# Minibinder design against a ribonuclease P protein

The target is the protein component of ribonuclease P from an Alphaproteobacteria bacterium. Ribonuclease P trims the 5′ leader from precursor tRNAs.

Target sequence: MGRKLETLKVRTDFLRVAGGGRRAAGRGLVVQAAPRPHQPSGAARIRVGFTASRKVGNAVVRNRAKRRLRAAAASVLPALGQPGTDYVLIARAGTADRPFAELVADLEAALRRIGGGGAPRPSGAGRASLSHEASGEAHQARH

The site is a hydrophobic patch surrounded by arginines and lysines, spanning helices, strands and loops. The binder is a 93-residue minibinder.

Starting design: EDEYYYGFETEEDFENYLEIMFYFDRPPPVPRSELRRIRRAYRRFMRPGLSRRERERAFRELMRVFRRTARKYGIPERLVRLFERIIRRMLRQ

The two are predicted to dock like this:
């Protein structure tokens, strides 16, 4: 049916996706996405990771929320995920208790906003998106 | 140095980033007060209407608070540099 999903497991990968790329929020989750770095030639796999902050609840609540997001991802990302993309799904306070069909719909809507070929979104730092020139920017002149 | 680091759209996104930074593995957990201190410095850095000089000062304060906590709780330097690159890109606006 869709593409195989790998699990994103390394903290550095979660931080990379969280600090760059695109995001969309739904009532039951936040979705972040970034291109997968250093992809093997010919590989078009999707990776997905799951997080829940301590504000979501205790360990039982957080683990339940992550399990529900994992199930939603398995239902949706093989068909709607972009090849070669890393996704992070972030639980919200209501994730653990939101009807599953609604979580699936939240994820589908969020993915369409991120992956629909729209223009890059500005950062959460404001309207003036940061840009970084190539590695030749050792100078201080580009503030 | 990848071009896809855009910073954070909301303060909630920044808070989630800090949770990943400090709670990913099973070390003794960083107290919420330490993370709140970093979040407050971030909020000051993000305050609208700052002059360039004020924003640079807020950047240095944010990095000082972040590095102190990172050192105390054993965050590898490569992750500290990752955080700094993100914030520095945001400063360059």
């Amino acid at each position: 049916m869709g593409r195989k999903l790998e699990t994103l497991k390394v903290r550095t990968d979660f931080l990379r996706v969280a600090g760059g790329g695109r995001r969309a929020a739904g009532r039951g989750l936040v979705v972040q996405a970034a291109p997968r770095p250093h992809q093997p030639s010919g590989a078009a796999r999707i990776r997905v990771g799951f997080t829940a902050s301590r504000k979501v609840g205790n360990a039982v609540v957080r683990n339940r929320a992550k399990r529900r997001l994992r199930a939603a991802a398995a239902s949706v990302l093989p068909a709607l995920g972009q090849p070669g993309t890393d996704y992070v799904l972030i639980a919200r306070a209501g994730t653990a208790d939101r009807p599953f069909a609604e979580l699936v719909a939240d994820l589908e809507a969020a993915l369409r906003r991120i992956g629909g070929g729209g223009a890059p979104r500005p950062s959460g730092a404001g309207r003036a998106s940061l840009s970084h020139e190539a590695s030749g920017e050792a100078h201080q002149a580009r503030h | 140095e990848d071009e896809y680091y855009y910073g954070f759209e909301t303060e909630e996104d920044f808070e989630n980033y800090l949770e990943i930074m400090f709670y990913f593995d099973r070390p003794p957990p960083v107290p919420r007060s330490e993370l709140r201190r970093i979040r407050r410095a971030y909020r000051r850095f993000m305050r609208p209407g700052l002059s360039r000089r004020e924003r640079e000062r807020a950047f240095r304060e944010l990095m000082r608070v972040f590095r102190r906590t990172a050192r105390k709780y054993g965050i590898p330097e490569r992750l500290v540099r990752l955080f700094e690159r993100i914030i520095r890109r945001m400063l360059r606006q």

All structures and outcomes here come from computation, and none has been measured.

At the start, the binder's first helix and the following loop lay Tyr17, Ile20, Met21 and Phe24 across the patch around target Phe14 and Leu15. Binder Leu79 and Leu82 join from the fourth helix, while acidic side chains pair with the basic rim. Each step mutates the working design, meaning the best so far. Mutations always refer to the binder.

## Step 1: Phe24Met

Phe24Met brings no real change in predicted binding, and the working design stays. Phe24, in the loop after the first helix, rests against target Val10, Arg11 and Phe14. Methionine keeps the latter two, and the pose shifts, adding a hydrogen bond from binder Tyr23 to target Arg62. A large, flexible hydrophobe seems an adequate substitute for the ring.

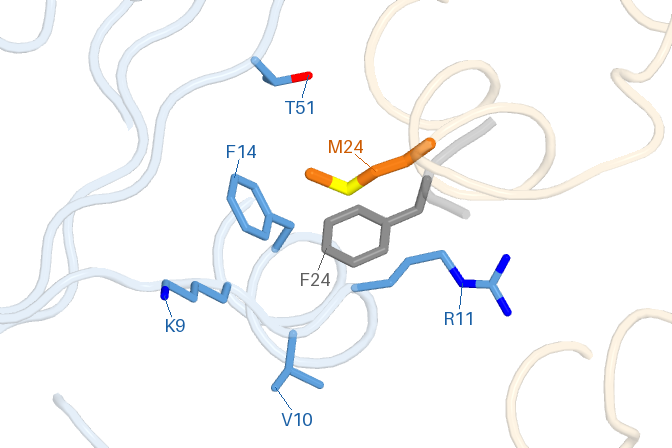
Phe24Met near target Val10, Arg11 and Phe14, with the old side chain gray, the new one orange and target residues blue. The close-ups each come from a single predicted structure, whose polar contacts are dashed; a bond that most other predictions lack is treated as absent in the text.

## Step 2: Asn16Leu/Leu35Trp

Per the model, binding after Asn16Leu/Leu35Trp moves sharply downward, and the pair is dropped. Asn16, in the first helix, touches target Ile90, while Leu35, in the second, only grazes target Arg54. The variant cannot be placed reliably, so the cost of losing a polar group cannot be separated from that of adding a bulky ring.

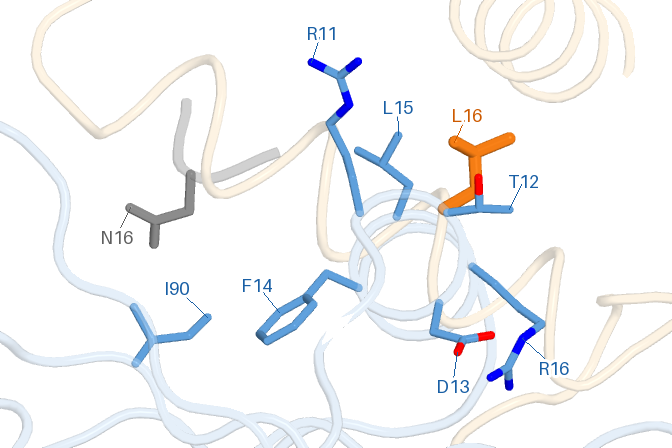
Asn16Leu laid onto the earlier pose, with target Phe14, Leu15 and Ile90.

## Step 3: Met21Ala/Phe24His

With Met21Ala/Phe24His, predicted binding goes down, and neither mutation is kept. Ala21 preserves methionine's backbone hydrogen bond to target Arg11 and its contact with Leu15. His24 only brushes Arg11, giving up Val10 and Phe14 as the pose shifts. The smaller, polar ring is the likelier cause, though it is not tested alone.

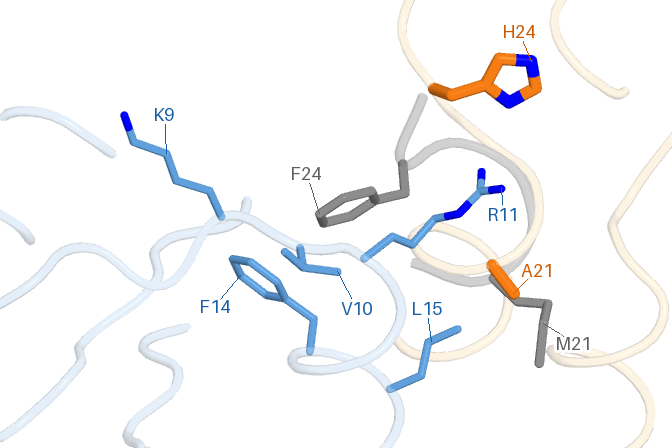
Met21Ala/Phe24His with target Val10, Arg11, Phe14 and Leu15.

## Step 4: Glu1Asp/Tyr4Lys

Of the working design and the Glu1Asp/Tyr4Lys variant, the better predicted binder is the working design, by far. Both positions lie in the N-terminal loop, where Glu1 has no lasting contact and Tyr4 leans on target Ala34. No dependable pose emerges. Trading an aromatic ring for a positive charge near so basic a protein may explain the loss.

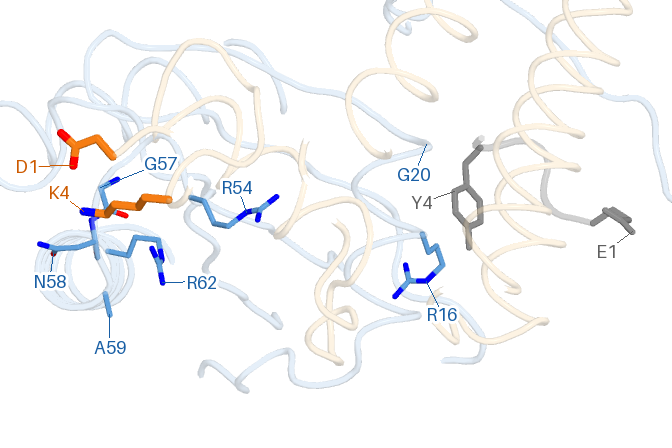
Glu1Asp/Tyr4Lys laid onto the earlier pose, with target Arg16, Gly20, Arg54 and Arg62.

## Step 5: Phe24Asp

The Phe24Asp variant is predicted to bind far more weakly and is discarded. The model no longer settles on a placement. Although target Arg11 is close, phenylalanine also covers Val10 and Phe14, and a short carboxylate probably suits that nonpolar surface poorly. The target's positive charge does not make acids welcome everywhere.

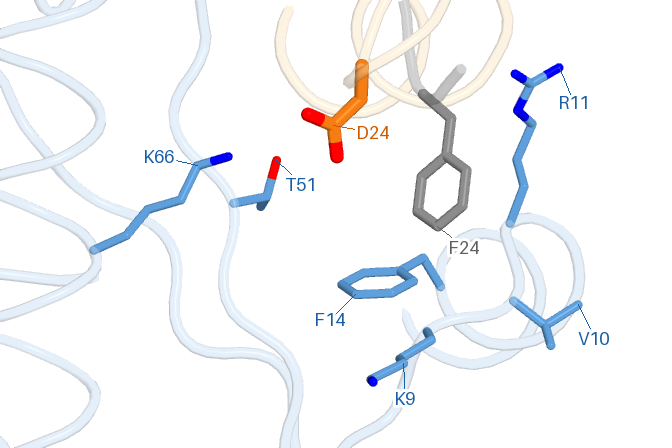
Phe24Asp with target Val10, Arg11 and Phe14.

## Step 6: Phe24Tyr/Leu79Lys

With Phe24Tyr/Leu79Lys in place, the binder greatly underperforms in prediction, so the working design stands. The original residues both touch target Arg11, and Leu79 also meets Leu15. The variant has no trustworthy pose. Lysine could repel Arg11, or tyrosine's hydroxyl could fit badly.

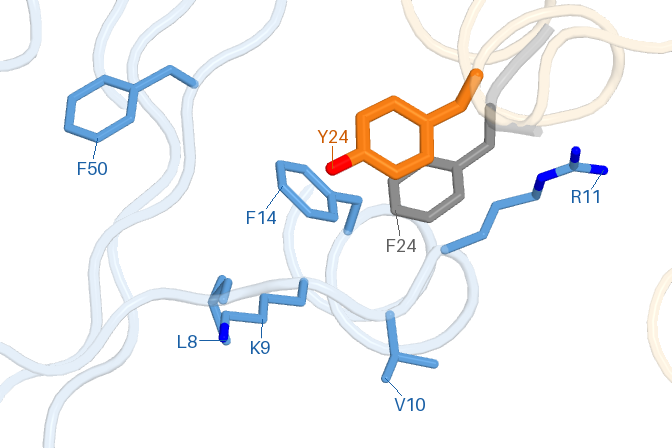
Phe24Tyr with target Val10, Arg11 and Phe14.

## Step 7: Ile20Tyr

Ile20Tyr is a large predicted regression and is rejected. Ile20 sits centrally, reaching from the first helix to target Phe14, Leu15 and Thr51. With tyrosine, the binder's position becomes uncertain. The space presumably fits a compact, branched hydrophobe but not a long ring with a polar tip.

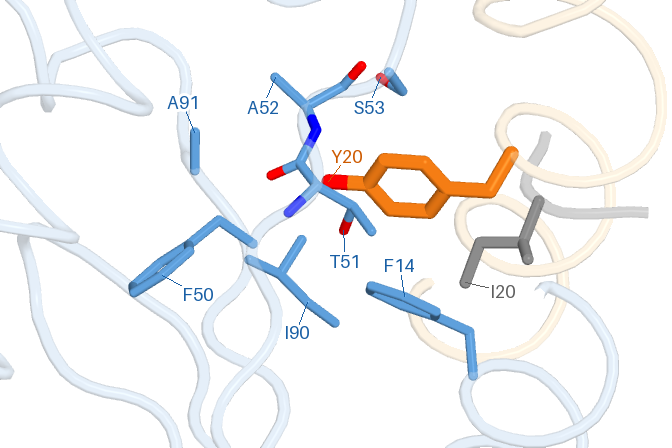
Ile20Tyr laid onto the earlier pose, with target Phe14, Thr51 and Ile90.

## Step 8: Glu9Asp/Phe24Ala

Modelled binding after Glu9Asp/Phe24Ala moves downward, and the pair is set aside. Asp9, just before the first helix, still touches target Arg23. Ala24 loses phenylalanine's contacts and instead makes a backbone hydrogen bond to Arg54 in a shifted pose. Binder Asp25 gains contact with target Arg54 and a salt bridge to Arg62, apparently too little to replace the hydrophobic cover.

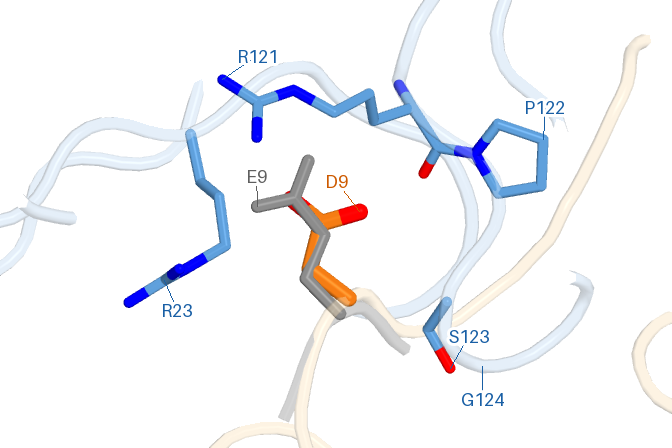
Glu9Asp with target Arg23 and Arg121.

## Step 9: Arg78Glu

With Arg78Glu, predicted binding goes up, and this becomes the working design. Both side chains merely skim target Thr12 from the fourth helix. The pose shifts and binder Tyr23 hydrogen-bonds to target Arg62, but that bond also appeared in step 1 without a net gain. Direct contacts thus explain little, and better charge matching with the basic target is a plausible reason.

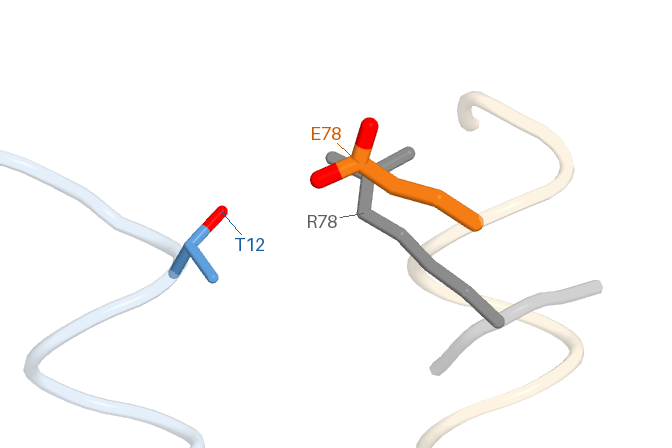
Arg78Glu beside target Thr12.

## Step 10: Glu9Ser/Asp13Tyr

Between the working design and Glu9Ser/Asp13Tyr, the model favors the working design, which stays. Glu9 and Asp13, the latter in the first helix, both form salt bridges with target Arg23 at this point. In the variant's different pose, Ser9 loses touch, while Tyr13 contacts and hydrogen-bonds to Arg23. Neutral partners alone seem insufficient for this arginine.

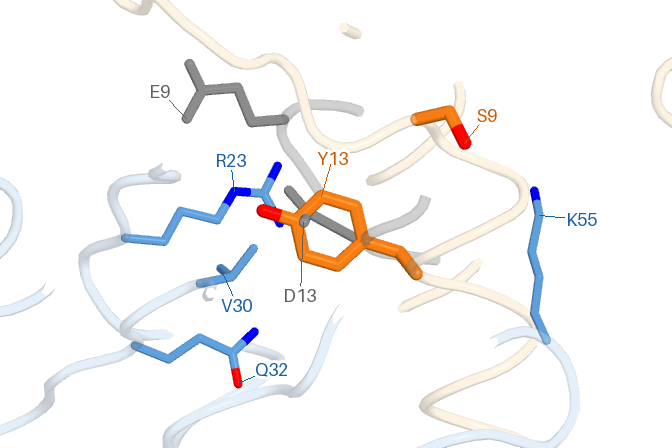
Glu9Ser/Asp13Tyr with target Arg23, Val30 and Gln32.

## Step 11: Glu15Tyr/Tyr23Ile

The Glu15Tyr/Tyr23Ile variant is expected to bind more weakly and is not retained. Both first-helix positions keep their packing, against target Lys55 and Arg54 respectively. However, Glu15's salt bridge to Lys55 and Tyr23's hydrogen bond to Arg62 disappear, as does binder Asn16's contact with target Ile90. Packing alone appears to serve this charged rim less well.

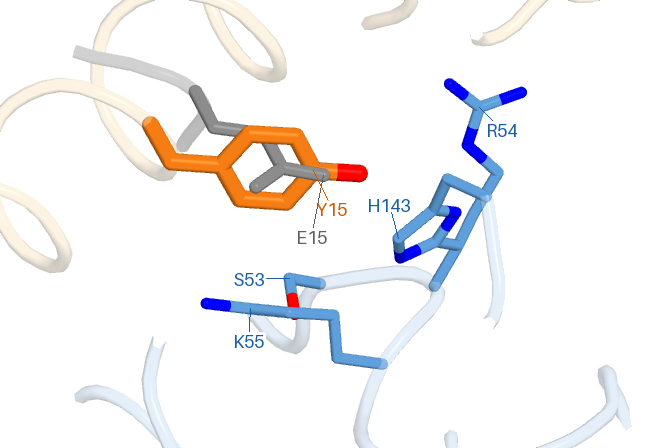
Glu15Tyr with target Ser53, Arg54 and Lys55.

## Step 12: Tyr5His/Glu9Gln

With Tyr5His/Glu9Gln in place, the binder outperforms the working design in prediction and replaces it. As the pose shifts, loop position 5 trades faint contacts with target Gly19 and Gly20 for equally faint ones with Leu130 and Ser131. Gln9 stays against Arg23 without the salt bridge. These contacts do not explain the gain, and neither mutation can be credited alone.

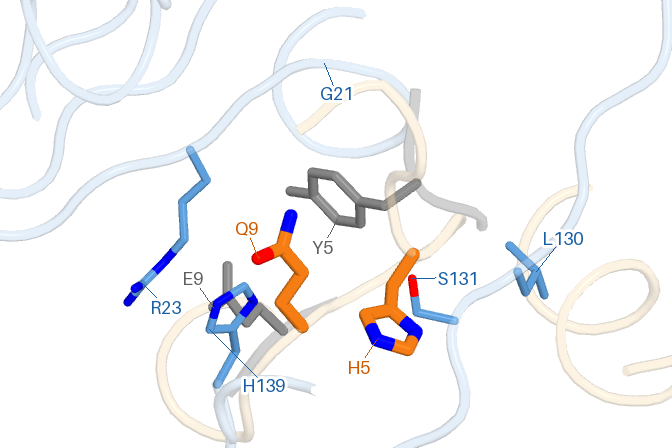
Tyr5His/Glu9Gln, with the old binder laid onto the new pose, near target Arg23, Leu130 and Ser131.

## Step 13: Met21Ala/Arg32Tyr

Met21Ala/Arg32Tyr is a predicted improvement, and both mutations carry forward. Ala21 again keeps methionine's contacts with target Arg11 and Leu15. In the second helix, Arg32 had only grazed target Arg54, whereas Tyr32 lies against Arg54 and Lys55 and hydrogen-bonds to the Lys55 backbone.

The shifted pose also joins the backbones of binder Gly7 and target Gly19 and seats binder Glu78 against target Thr12, though binder Arg39 approaches the like-charged Lys55. Replacing a repelling charge with a ring that packs and hydrogen-bonds is the likely benefit, but the pair leaves that unproven.

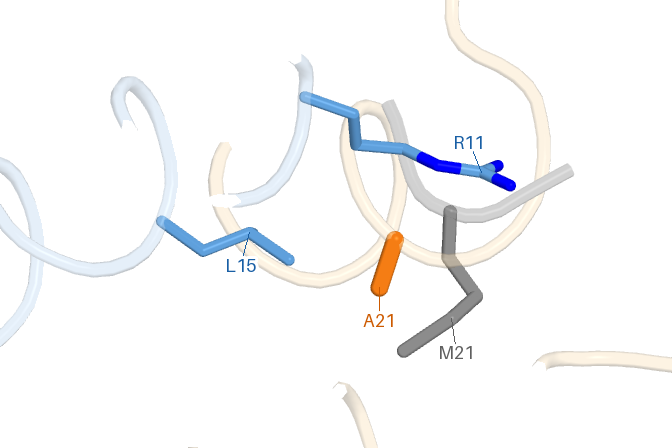
Met21Ala with target Arg11 and Leu15.

## Step 14: His5Gly

Per the model, binding after His5Gly falls steeply, so histidine stays. In the current pose, His5 rests on target Arg121, while glycine only brushes Gly21, Arg22 and Arg23. The binder shifts, and its Asp25 loses a salt bridge to target Arg62. The side chain may anchor the N-terminal loop, which glycine would also make more flexible.

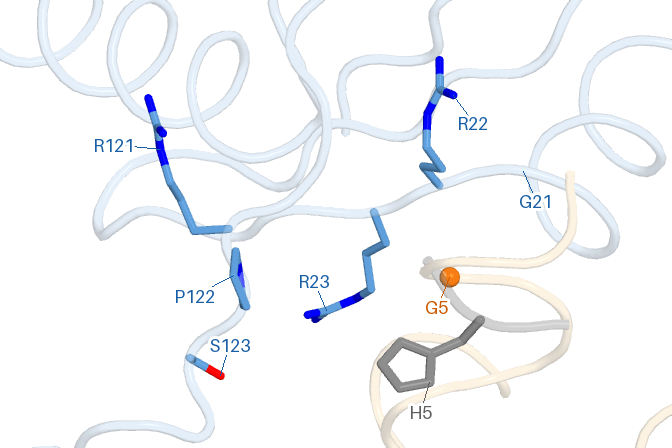
His5Gly with target Gly21, Arg22, Arg23 and Arg121.

## Step 15: Val30Ala/Arg36Glu

With Val30Ala/Arg36Glu, predicted binding drops far, and the pair is discarded. Loop residue Val30 hydrogen-bonds through its backbone to target Arg54, while Arg36, in the second helix, has no consistent target contact. The variant has no reliable pose, and the old contacts do not say why. Either residue might support the binder's own shape.

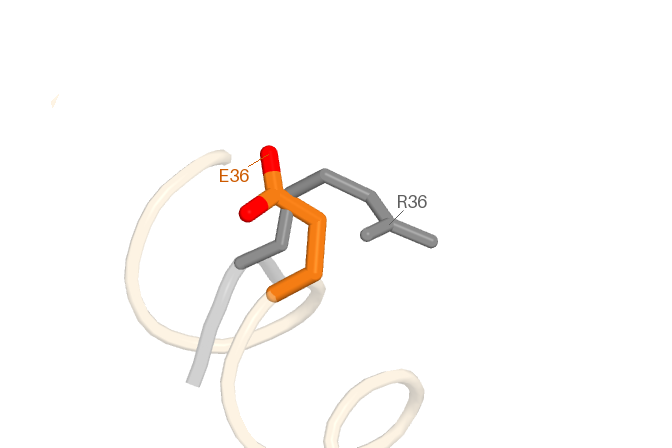
Arg36Glu laid onto the earlier pose, with no target residue close enough to draw.

## Step 16: Phe24Ala/Leu79Asp

Of the working design and Phe24Ala/Leu79Asp, the working design is the stronger predicted binder and remains. Ala24 exchanges phenylalanine's packing for a backbone hydrogen bond to target Arg11. Asp79 hydrogen-bonds to Thr12 and still touches Leu15, but loses leucine's contact with Arg11. In the shifted pose, binder Asp25 also loses its salt bridges to target Arg62 and Lys66. The new polar contacts seem not to repay these losses.

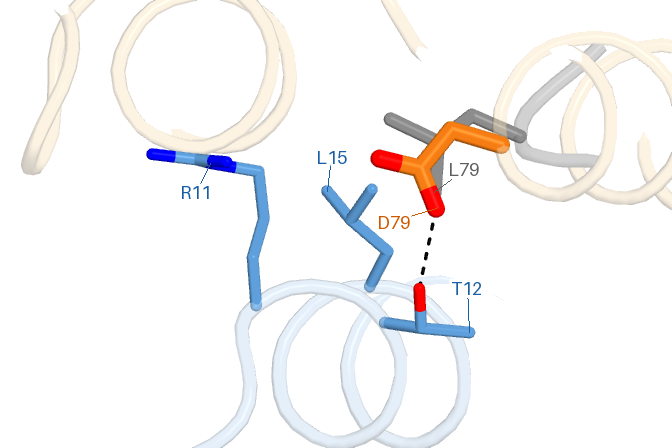
Leu79Asp with target Arg11, Thr12 and Leu15.

## Step 17: His5Gly/Phe24Ala

The His5Gly/Phe24Ala variant is predicted to bind more weakly and is dropped. Gly5 again loses target Arg121, and Ala24 holds no steady contact. Binder Glu19 stops packing against target Arg54, and binder Asp25 loses its bridge to target Lys66. The decline is milder than with His5Gly alone, which the contacts do not explain, so these effects do not simply add.

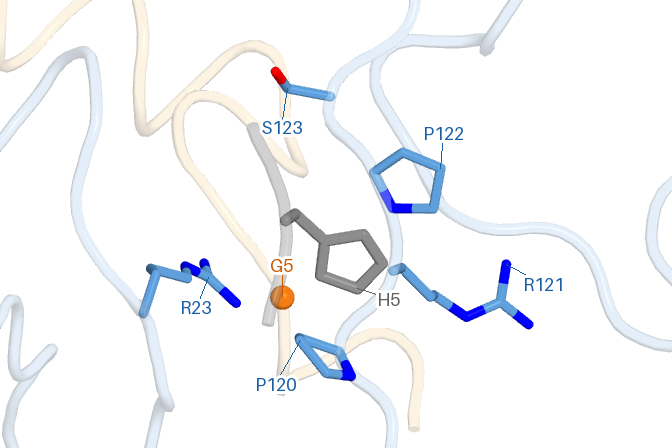
His5Gly with target Arg23, Arg121 and Pro122.

## The final design

The best design comes from step 13 and carries Tyr5His/Glu9Gln/Met21Ala/Arg32Tyr/Arg78Glu. It is predicted to bind far better than the start, with a confidently modelled interface.

Final sequence: EDEYHYGFQTEEDFENYLEIAFYFDRPPPVPYSELRRIRRAYRRFMRPGLSRRERERAFRELMRVFRRTARKYGIPEELVRLFERIIRRMLRQ

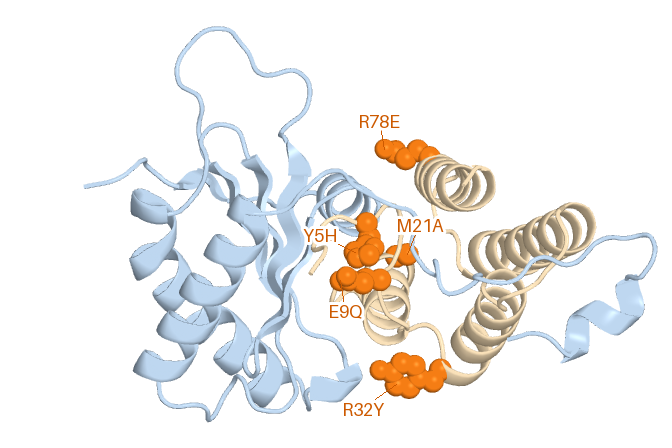
The final complex, with the target pale blue, the binder pale orange and side chains that differ from the start as orange spheres.

## What this target wants

The predictions favor a hydrophobic center over target Val10, Phe14, Leu15 and Thr51. That means a compact isoleucine at binder position 20 and a large nonpolar residue, phenylalanine or methionine, at 24. Leucine at 79 is worth keeping, though it is only changed alongside position 24. Alanine suffices at 21.

Around the rim, they favor acids facing basic residues: binder Asp13 to target Arg23, Glu15 to Lys55, Glu19 to Arg54, and Asp25 to Arg62 and Lys66. Binder Tyr23 and Tyr32 combine packing with hydrogen bonds near target Arg54, Lys55 and Arg62. Glutamate is preferred to arginine at 78, and histidine to glycine at 5, while position 9 need not be charged.

The predictions argue against extra bulk at 20, small or charged residues at 24, and neutralizing both partners of target Arg23. New lysines near the interface also look risky, on evidence from paired mutations only. Added negative charge needs careful placement, since it is not favored on the hydrophobic patch and is no guarantee of benefit elsewhere.